# Mutational analysis of a nanobody against a winged helix-turn-helix regulator

The target is a winged helix-turn-helix transcriptional regulator, or possibly one domain of it.

Target sequence: MVDRLANQVDKEARDLAVLRAVVAEGPIGIVRLSDRTDLPEHKVRYSLRMLENDGLVQPTPSGAVPADDIEDQVAAIDDGIDRLIDRIRSMQDVL

Starting nanobody, numbered sequentially along the chain: EVQLVESGGGLVQPGGSLRLSCTASGMDISHHKVGWYRQAPGNQRELAATIGKLGFPTYADSVKGRFTISRDKNTVYLQMNSLKPEDTAVYYCHLRVYIGGGITEHYWGQGTQVTVSS

Computed backbone of the complex, before any changes:
């Protein structure tokens, strides 16, 4: 049961690692992202697709770049992390 | 108890550089929102730069391209280049800690003076 949650957290952490690299060094391509994140290229490609679907990155001919409103979106993610921490702590109260 | 101690302020000529440091005692700040606010005489305290829990920096428009924020385990830094007289202010270190239940704690340093003058 808890393993499914942990797997989802790992997936989100990979996507965030890719996003951080795009924000820091964009425009940036898959090969360099793979080097920066120490992830295989296919996982980088998958993460970029997820990030693009979420509106966090945009593809360009020179590589991935952050969305125009990335600062607002990152602030929302930071706040969302706080809410997830609360929900995980609430699981301890039920147990 | 968390204490924030700033250093690195001083007097510098326009175009000069300064590096501010803020050391947090009693807490690892690498996963908390931390940064620098500044207050010029007669003005409200305003954001200069922050770095979030996930390591993303945010800068006020007035300092973008000139200031760089970074951090390690217990220290946050502000590299200030191409300083202008308008940058003259007291710079305060700020640490934001979420403690759960919708409650956030805020810690402030005592401030360090930065003066940019001919």
């Amino acid at each position: 049961m808890v393993d499914r949650l942990a797997n989802q957290v790992d997936k989100e952490a990979r996507d965030l690692a890719v996003l951080r690299a795009v924000v820091a060094e964009g425009p940036i391509g898959i090969v360099r992202l793979s080097d920066r994140t120490d992830l295989p290229e296919h996982k980088v490609r998958y993460s970029l697709r997820m990030l693009e679907n979420d509106g966090l990155v945009q593809p360009t001919p020179s590589g991935a770049v952050p969305a125009d409103d990335i600062e607002d979106q990152v602030a929302a993610i930071d706040d969302g992390i706080d809410r997830l921490i609360d929900r995980i702590r609430s699981m301890q109260d039920v147990l | 108890e968390v204490q924030l101690v700033e250093s690195g302020g001083g007097l510098v000529q326009p175009g000069g550089s300064l590096r501010l440091s803020c050391t947090a005692s009693g807490m690892d700040i690498s996963h908390h929102k931390v940064g620098w606010y500044r207050q010029a005489p007669g003005n409200q305290r305003e954001l200069a730069a922050t770095i979030g829990k996930l390591g993303f920096p945010t800068y006020a428009d007035s300092v973008k391209g000139r200031f760089t924020i970074s951090r390690d385990k217990n220290t946050v830094y502000l590299q200030m280049n191409s300083l202008k007289p308008e940058d003259t202010a007291v710079y305060y270190c700020h640490l934001r800690v979420y403690i759960g239940g919708g409650i956030t704690e805020h810690y402030w340093g005592q401030g360090t003076q930065v003066t940019v003058s001919s």

All structures here are computed, so every effect on binding is a prediction rather than a measurement.

## The three CDR loops

Once G52R+L54W is made, the binder is predicted to grip the target more loosely than the starting design, which is the initial baseline. Both mutations enlarge side chains in CDR2, and the arginine also adds a positive charge. Neither design settles into a reliable position on the target, so no contact explains the loss.

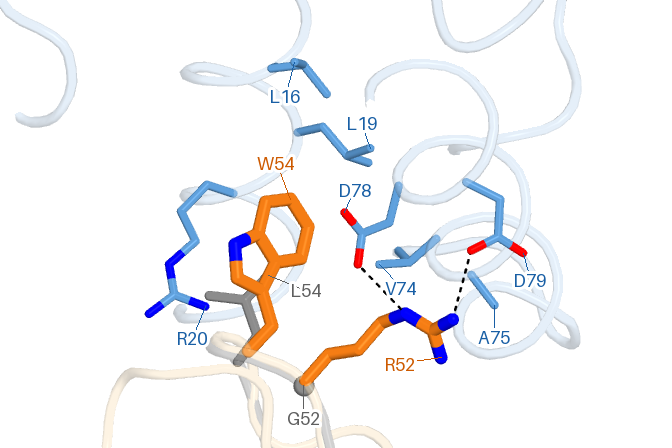
Binder mutations G52R+L54W near target L16, R20, V74 and D78, with the old binder laid onto the new pose, old side chains in gray, new ones in orange and target residues in blue. Each close-up shows one of several predicted models, with close polar atoms joined by dashes; some don't hold up in repeat predictions, and the text doesn't count them.

If D28T+H32E is made, the binder is expected to bind about as well as the baseline. The pair removes one acidic side chain from CDR1 and introduces another further along the loop. The binding geometry remains uncertain, and the starting design is retained.

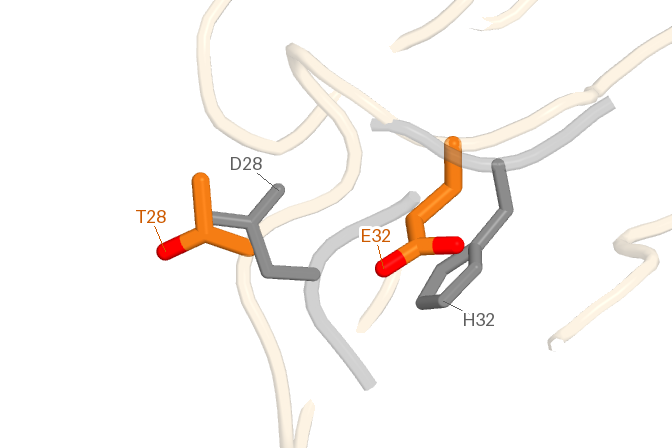
Binder mutations D28T+H32E, with no target residue near enough to be drawn.

If we introduce T58Y+I99E, the prediction is looser binding. A small polar residue in CDR2 becomes aromatic, and a hydrophobic residue in CDR3 becomes acidic. With no dependable complex for either design, the loss cannot be traced to one mutation, and neither is kept.

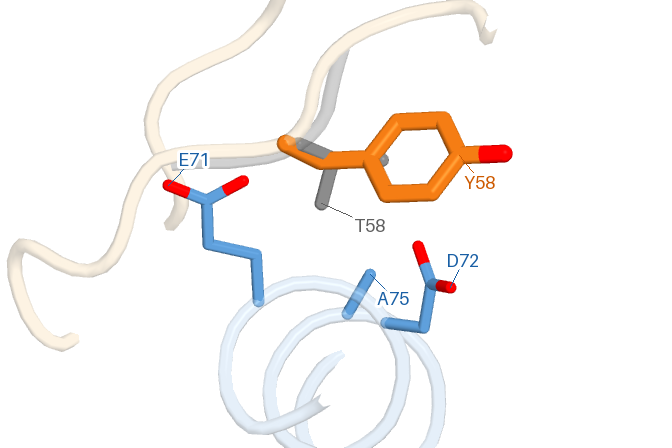
Binder mutation T58Y near target E71, D72 and A75, with the old binder laid onto the new pose.

With Y59R+T104S on the binder, computed affinity increases relative to the baseline. The binder now takes up a defined position against the target's helices. Its new R59, in CDR2, grazes target E71, while S104 in CDR3 makes no lasting contact.

The target surface here is acidic, with E71, D78, D82 and D86 along it, so an added positive charge plausibly helps. The direct contact is too slight to establish this, and the two mutations are not tested separately. Y59R+T104S becomes the baseline.

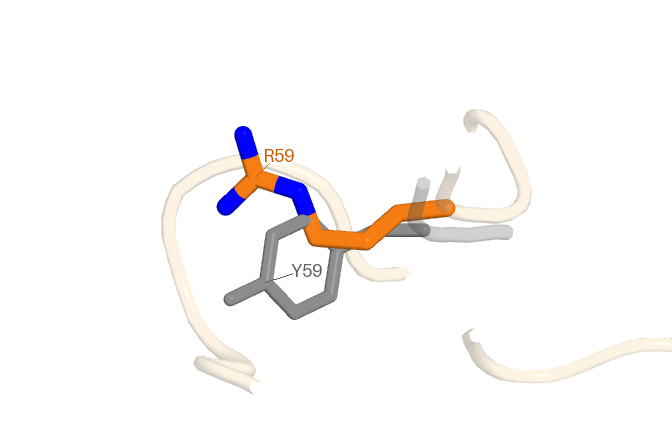
Binder mutation Y59R, with no target residue near enough to be drawn.

## CDR2 and CDR3 along the acidic helical face

In the P57L+T58V+R96H mutant, predicted recognition of the target is poorer than in the baseline. Before mutation, P57 and T58 in the binder's CDR2 lightly touch target E71, and R96 in CDR3 forms a salt bridge with target D82. Histidine is shorter than arginine and mostly neutral, while leucine and valine offer nothing polar to a glutamate. Either change could weaken the match to an acidic surface, but the mutant cannot be placed reliably. It is set aside.

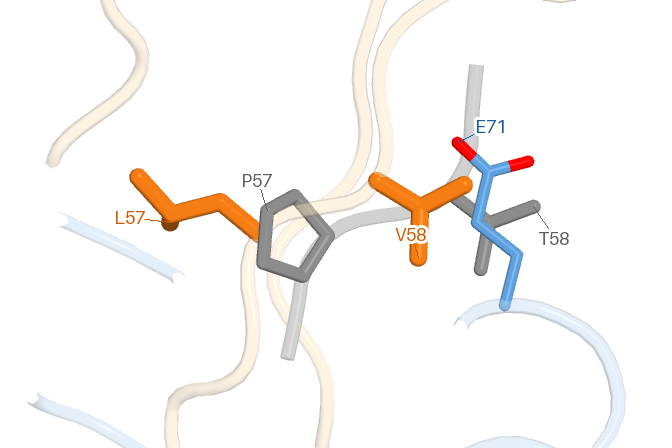
Binder mutations P57L+T58V beside target E71.

Once L54Y+R96K is made, the modeled grip is far looser than that of the baseline, and the complex is no longer well defined. In the baseline, binder L54 rests against target L16 and I81, and its backbone hydrogen-bonds to target R20. Lysine preserves the charge that binder R96 presents to target D82, so suspicion falls more on the tyrosine, whose rigid ring may not fit where leucine does. Neither mutation is kept.

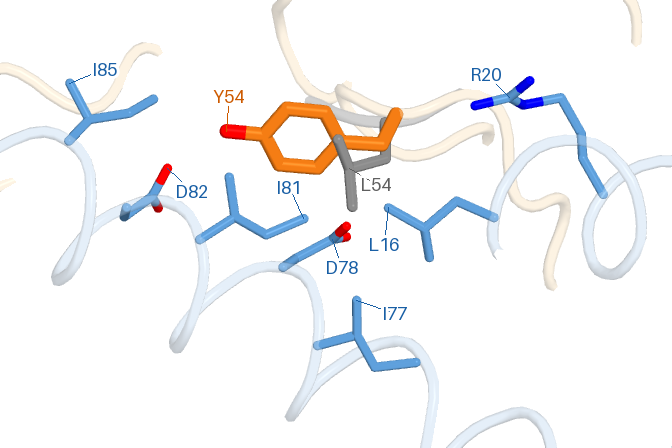
Binder mutation L54Y among target L16, R20, I77, D78 and I81.

If K53H+P57R is made, the binder is predicted to bind far worse, and the baseline stands. Binder K53 in CDR2 forms salt bridges with target D78 and D82, lies against D78 and I81, and shares backbone-mediated hydrogen bonds with D78. Binder P57 only brushes target E71.

Histidine probably has neither the reach nor the charge to span both aspartates, although the mutant gives no trustworthy structure to confirm this. The added arginine does not rescue it, which suggests that the placement of a positive charge matters.

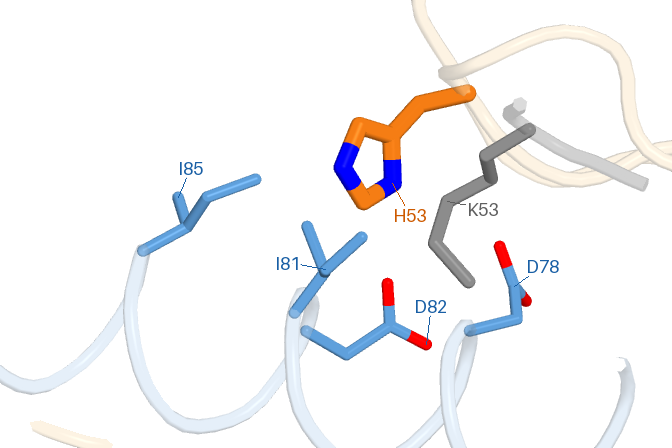
Binder mutation K53H near target D78, I81, D82 and I85.

If we introduce R59K+G100W, we expect looser binding, and the pair is dropped. Both binder positions are peripheral in the baseline, with R59 just reaching target E71 and G100 in CDR3 skimming target D86 and R89. Lysine keeps the charge but has fewer hydrogen-bond donors, and tryptophan may crowd or stiffen the loop. The mutant's position is uncertain, and such faint original contacts do not identify a cause.

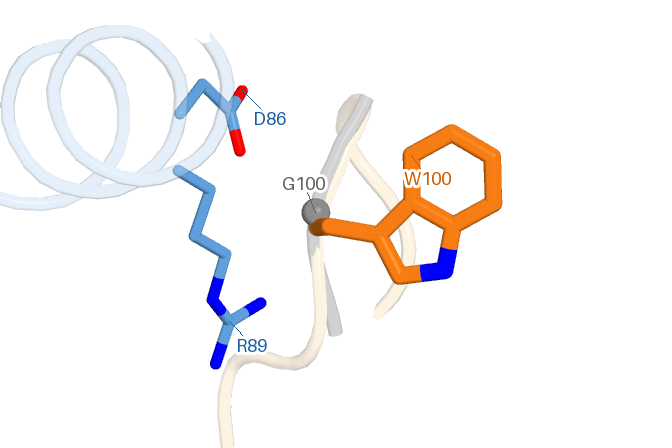
Binder mutation G100W near target D86 and R89.

With L54D+Y98N on the binder, computed affinity falls far below the baseline and no clear binding mode remains. The mutant gives up the leucine that meets target L16 and I81, and puts a negative charge near target D78. It also loses Y98 of CDR3, which lies against target D82 and D86 and hydrogen-bonds to D86. Asparagine can form hydrogen bonds but is probably too short to replace the tyrosine. Either substitution could be costly, and both are discarded.

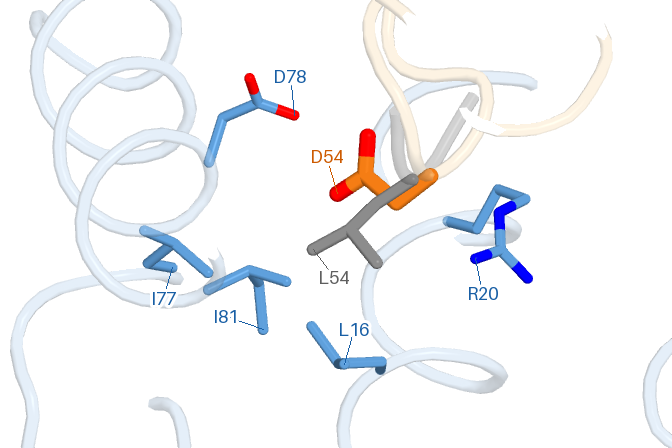
Binder mutation L54D near target L16, R20, D78 and I81, with the mutant laid onto the earlier design's pose.

In the G52D+Y98T mutant, predicted recognition is far poorer than in the baseline, which again stays in place. Binder G52 sits at the edge of contact with target D78, so an aspartate there is likely to be repelled. Threonine at binder position 98 keeps a hydroxyl but lacks the ring that covers target D82 and D86. Both explanations rest on the baseline structure, because the mutant has no dependable one.

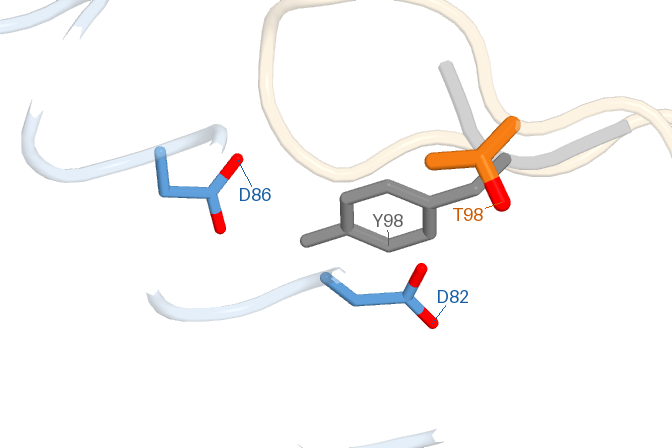
Binder mutation Y98T near target D82 and D86, with the mutant laid onto the earlier design's pose.

## The surface around target V74 and D78

Once G52I+R96S is made, the binder is predicted to grip the target far more tightly than the baseline does. Where glycine scarcely reaches target D78, binder I52 sits against both V74 and D78. Binder S96 makes no persistent contact, so the salt bridge from this position to target D82 is lost.

The rest of CDR2 adjusts as well. Binder L54 trades target L16 for I77 and D78, and binder T58 settles against target E71. Binder K53 loses its contact with target I81 and its hydrogen bond to the D78 backbone. A reasonable inference is that isoleucine fills space that glycine leaves empty, although R96S may also contribute. The R96 salt bridge is evidently dispensable in this setting. Both mutations join Y59R+T104S in the baseline.

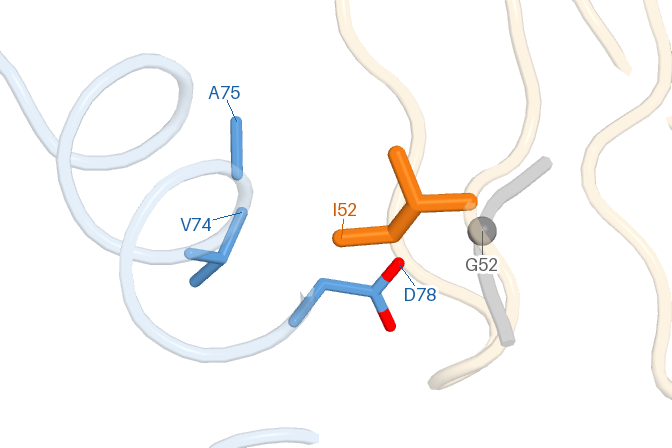
Binder mutation G52I beside target V74, A75 and D78.

If I52R+F56V is made, the binder is expected to bind far worse than this new baseline. Binder F56 in CDR2 spans target L16, L19, R20, V23 and V74, a largely hydrophobic patch that valine is probably too small to cover. Arginine meanwhile puts a long, charged side chain where binder I52 meets target V74 and D78. The mutant has no well-defined placement, consistent with disrupted nonpolar packing, and is not kept.

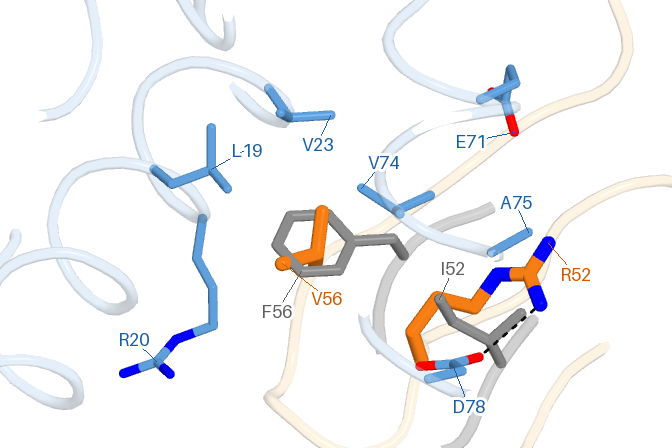
Binder mutations I52R+F56V near target L19, R20, V23, V74 and D78.

If we introduce I52P+Y98L+G100R, the prediction is much looser binding, and the baseline is unchanged. Proline may distort CDR2 as well as removing the isoleucine's fit against target V74 and D78. Leucine cannot reproduce a side-chain hydrogen bond from binder Y98 to target D86. Arginine, replacing a glycine that only grazes D86, might seem suited to that acid, but any benefit is outweighed. The complex is too uncertain to separate these effects.

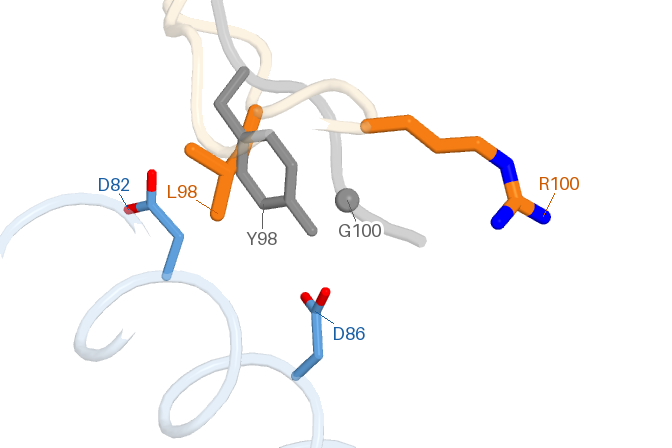
Binder mutations Y98L+G100R near target D82 and D86.

## CDR2 and the edge near target E71

With L54Y+T58V on the binder, modeled affinity drops far below the baseline, and the binding geometry becomes unreliable. In the baseline, binder L54 nestles against target I77, D78 and I81, with backbone hydrogen bonds to R20 and D78, and binder T58 leans on target E71. Valine keeps the shape of threonine but lacks its hydroxyl. Both mutants carrying L54Y show large predicted losses, which points to a site too confined for tyrosine, though the mutation is never tested alone. The pair is discarded.

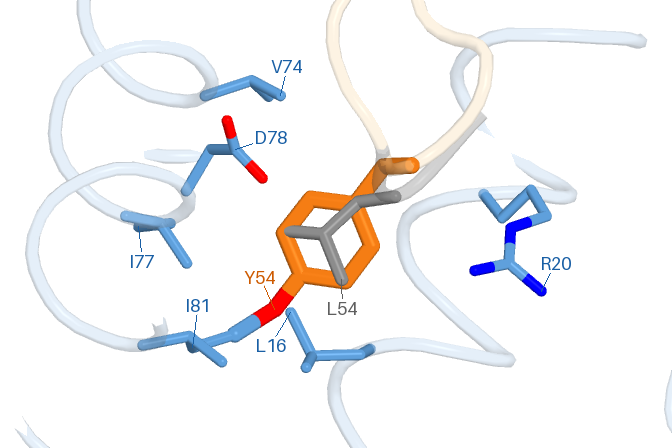
Binder mutation L54Y among target R20, V74, I77, D78 and I81.

In the I52T+T58S mutant, predicted recognition is far poorer than in the baseline. Both side chains become smaller and more polar. Threonine offers target V74 and D78 less surface than isoleucine does, and serine has one less methyl group to present to target E71. Reduced packing is a likely cause, but the mutant yields no reliable complex in which to check it. Neither mutation is carried forward.

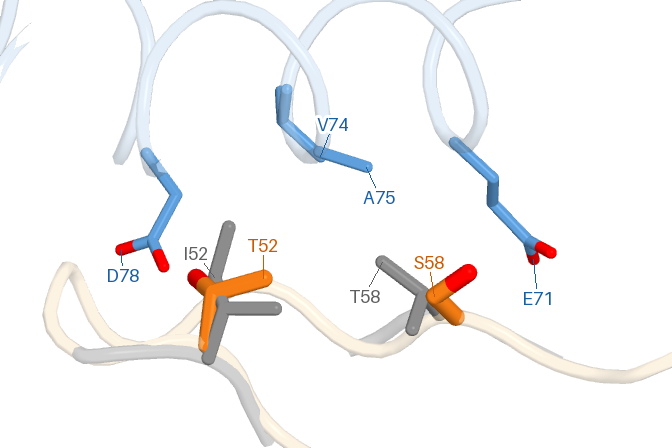
Binder mutations I52T+T58S near target E71, V74, A75 and D78.

Once D28T+H32E+T58Y is made, the binder is predicted to grip more tightly than the baseline does, and all three mutations are kept. Binder T58 contacts only target E71, whereas Y58 extends across E71, D72 and A75 and hydrogen-bonds to D72. The two CDR1 positions have no stable target contact before or after mutation.

The tyrosine is therefore the likeliest source of the gain, especially as D28T+H32E makes little difference to the starting design, but it is not isolated on this baseline. T58Y also appears in the unfavorable T58Y+I99E mutant, where either the partner mutation or the different background may mask its value.

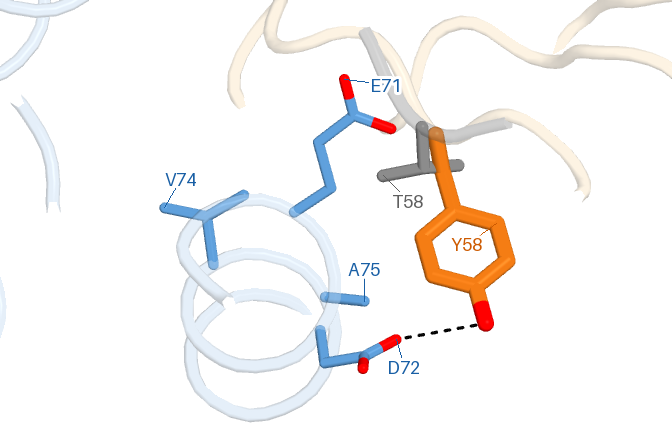
Binder mutation T58Y near target E71, D72, V74 and A75.

## The interface as a whole

The best design carries D28T+H32E+G52I+T58Y+Y59R+R96S+T104S. It is predicted to bind far better than the starting nanobody, and its interface is modeled with confidence.

Final sequence: EVQLVESGGGLVQPGGSLRLSCTASGMTISHEKVGWYRQAPGNQRELAATIIKLGFPYRADSVKGRFTISRDKNTVYLQMNSLKPEDTAVYYCHLSVYIGGGISEHYWGQGTQVTVSS

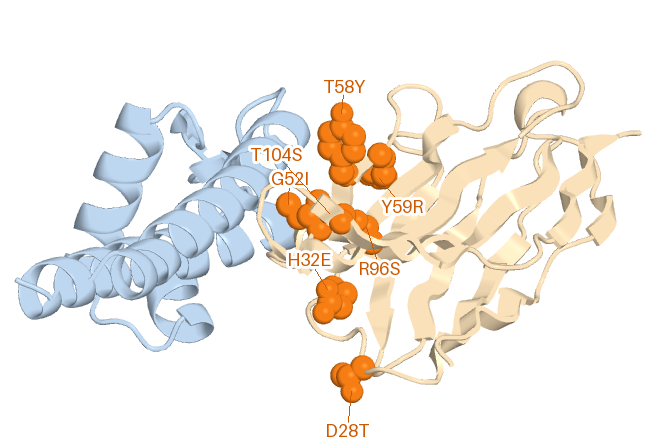
The final complex, with the target in pale blue, the binder in pale orange and the side chains that differ from the start as orange spheres.

The predictions favor a binder whose CDR2 fits closely against the nonpolar parts of the target's helices. In the final design, binder I52 covers target V74 and D78, and binder F56 spreads its ring over target L19, R20, V23 and V74. Binder L54 meets target I77, D78 and I81 while its backbone bonds to R20 and D78. Branched aliphatic side chains appear to suit positions 52 and 54, and an aromatic one position 56.

Around this core, the predictions favor positive charges and tyrosines facing the target's acids. Binder K53 bridges target D78 and D82, and binder R59 now forms a salt bridge and a backbone hydrogen bond with target E71. Binder Y58 and Y98 combine packing with hydrogen bonds to target D72 and D86, respectively, and the backbone of binder G101 also bonds to D86. Binder positions 28, 32, 96 and 104 need no direct contact.

Since every mutant combines mutations, the changes to avoid are inferred. On the binder, the predictions disfavor charged, polar or proline residues at 52, aromatic or acidic residues at 54, histidine in place of K53, and smaller side chains in place of F56 or Y98. Although this face of the target is acidic, extra arginines do not make up for losing these fitted contacts.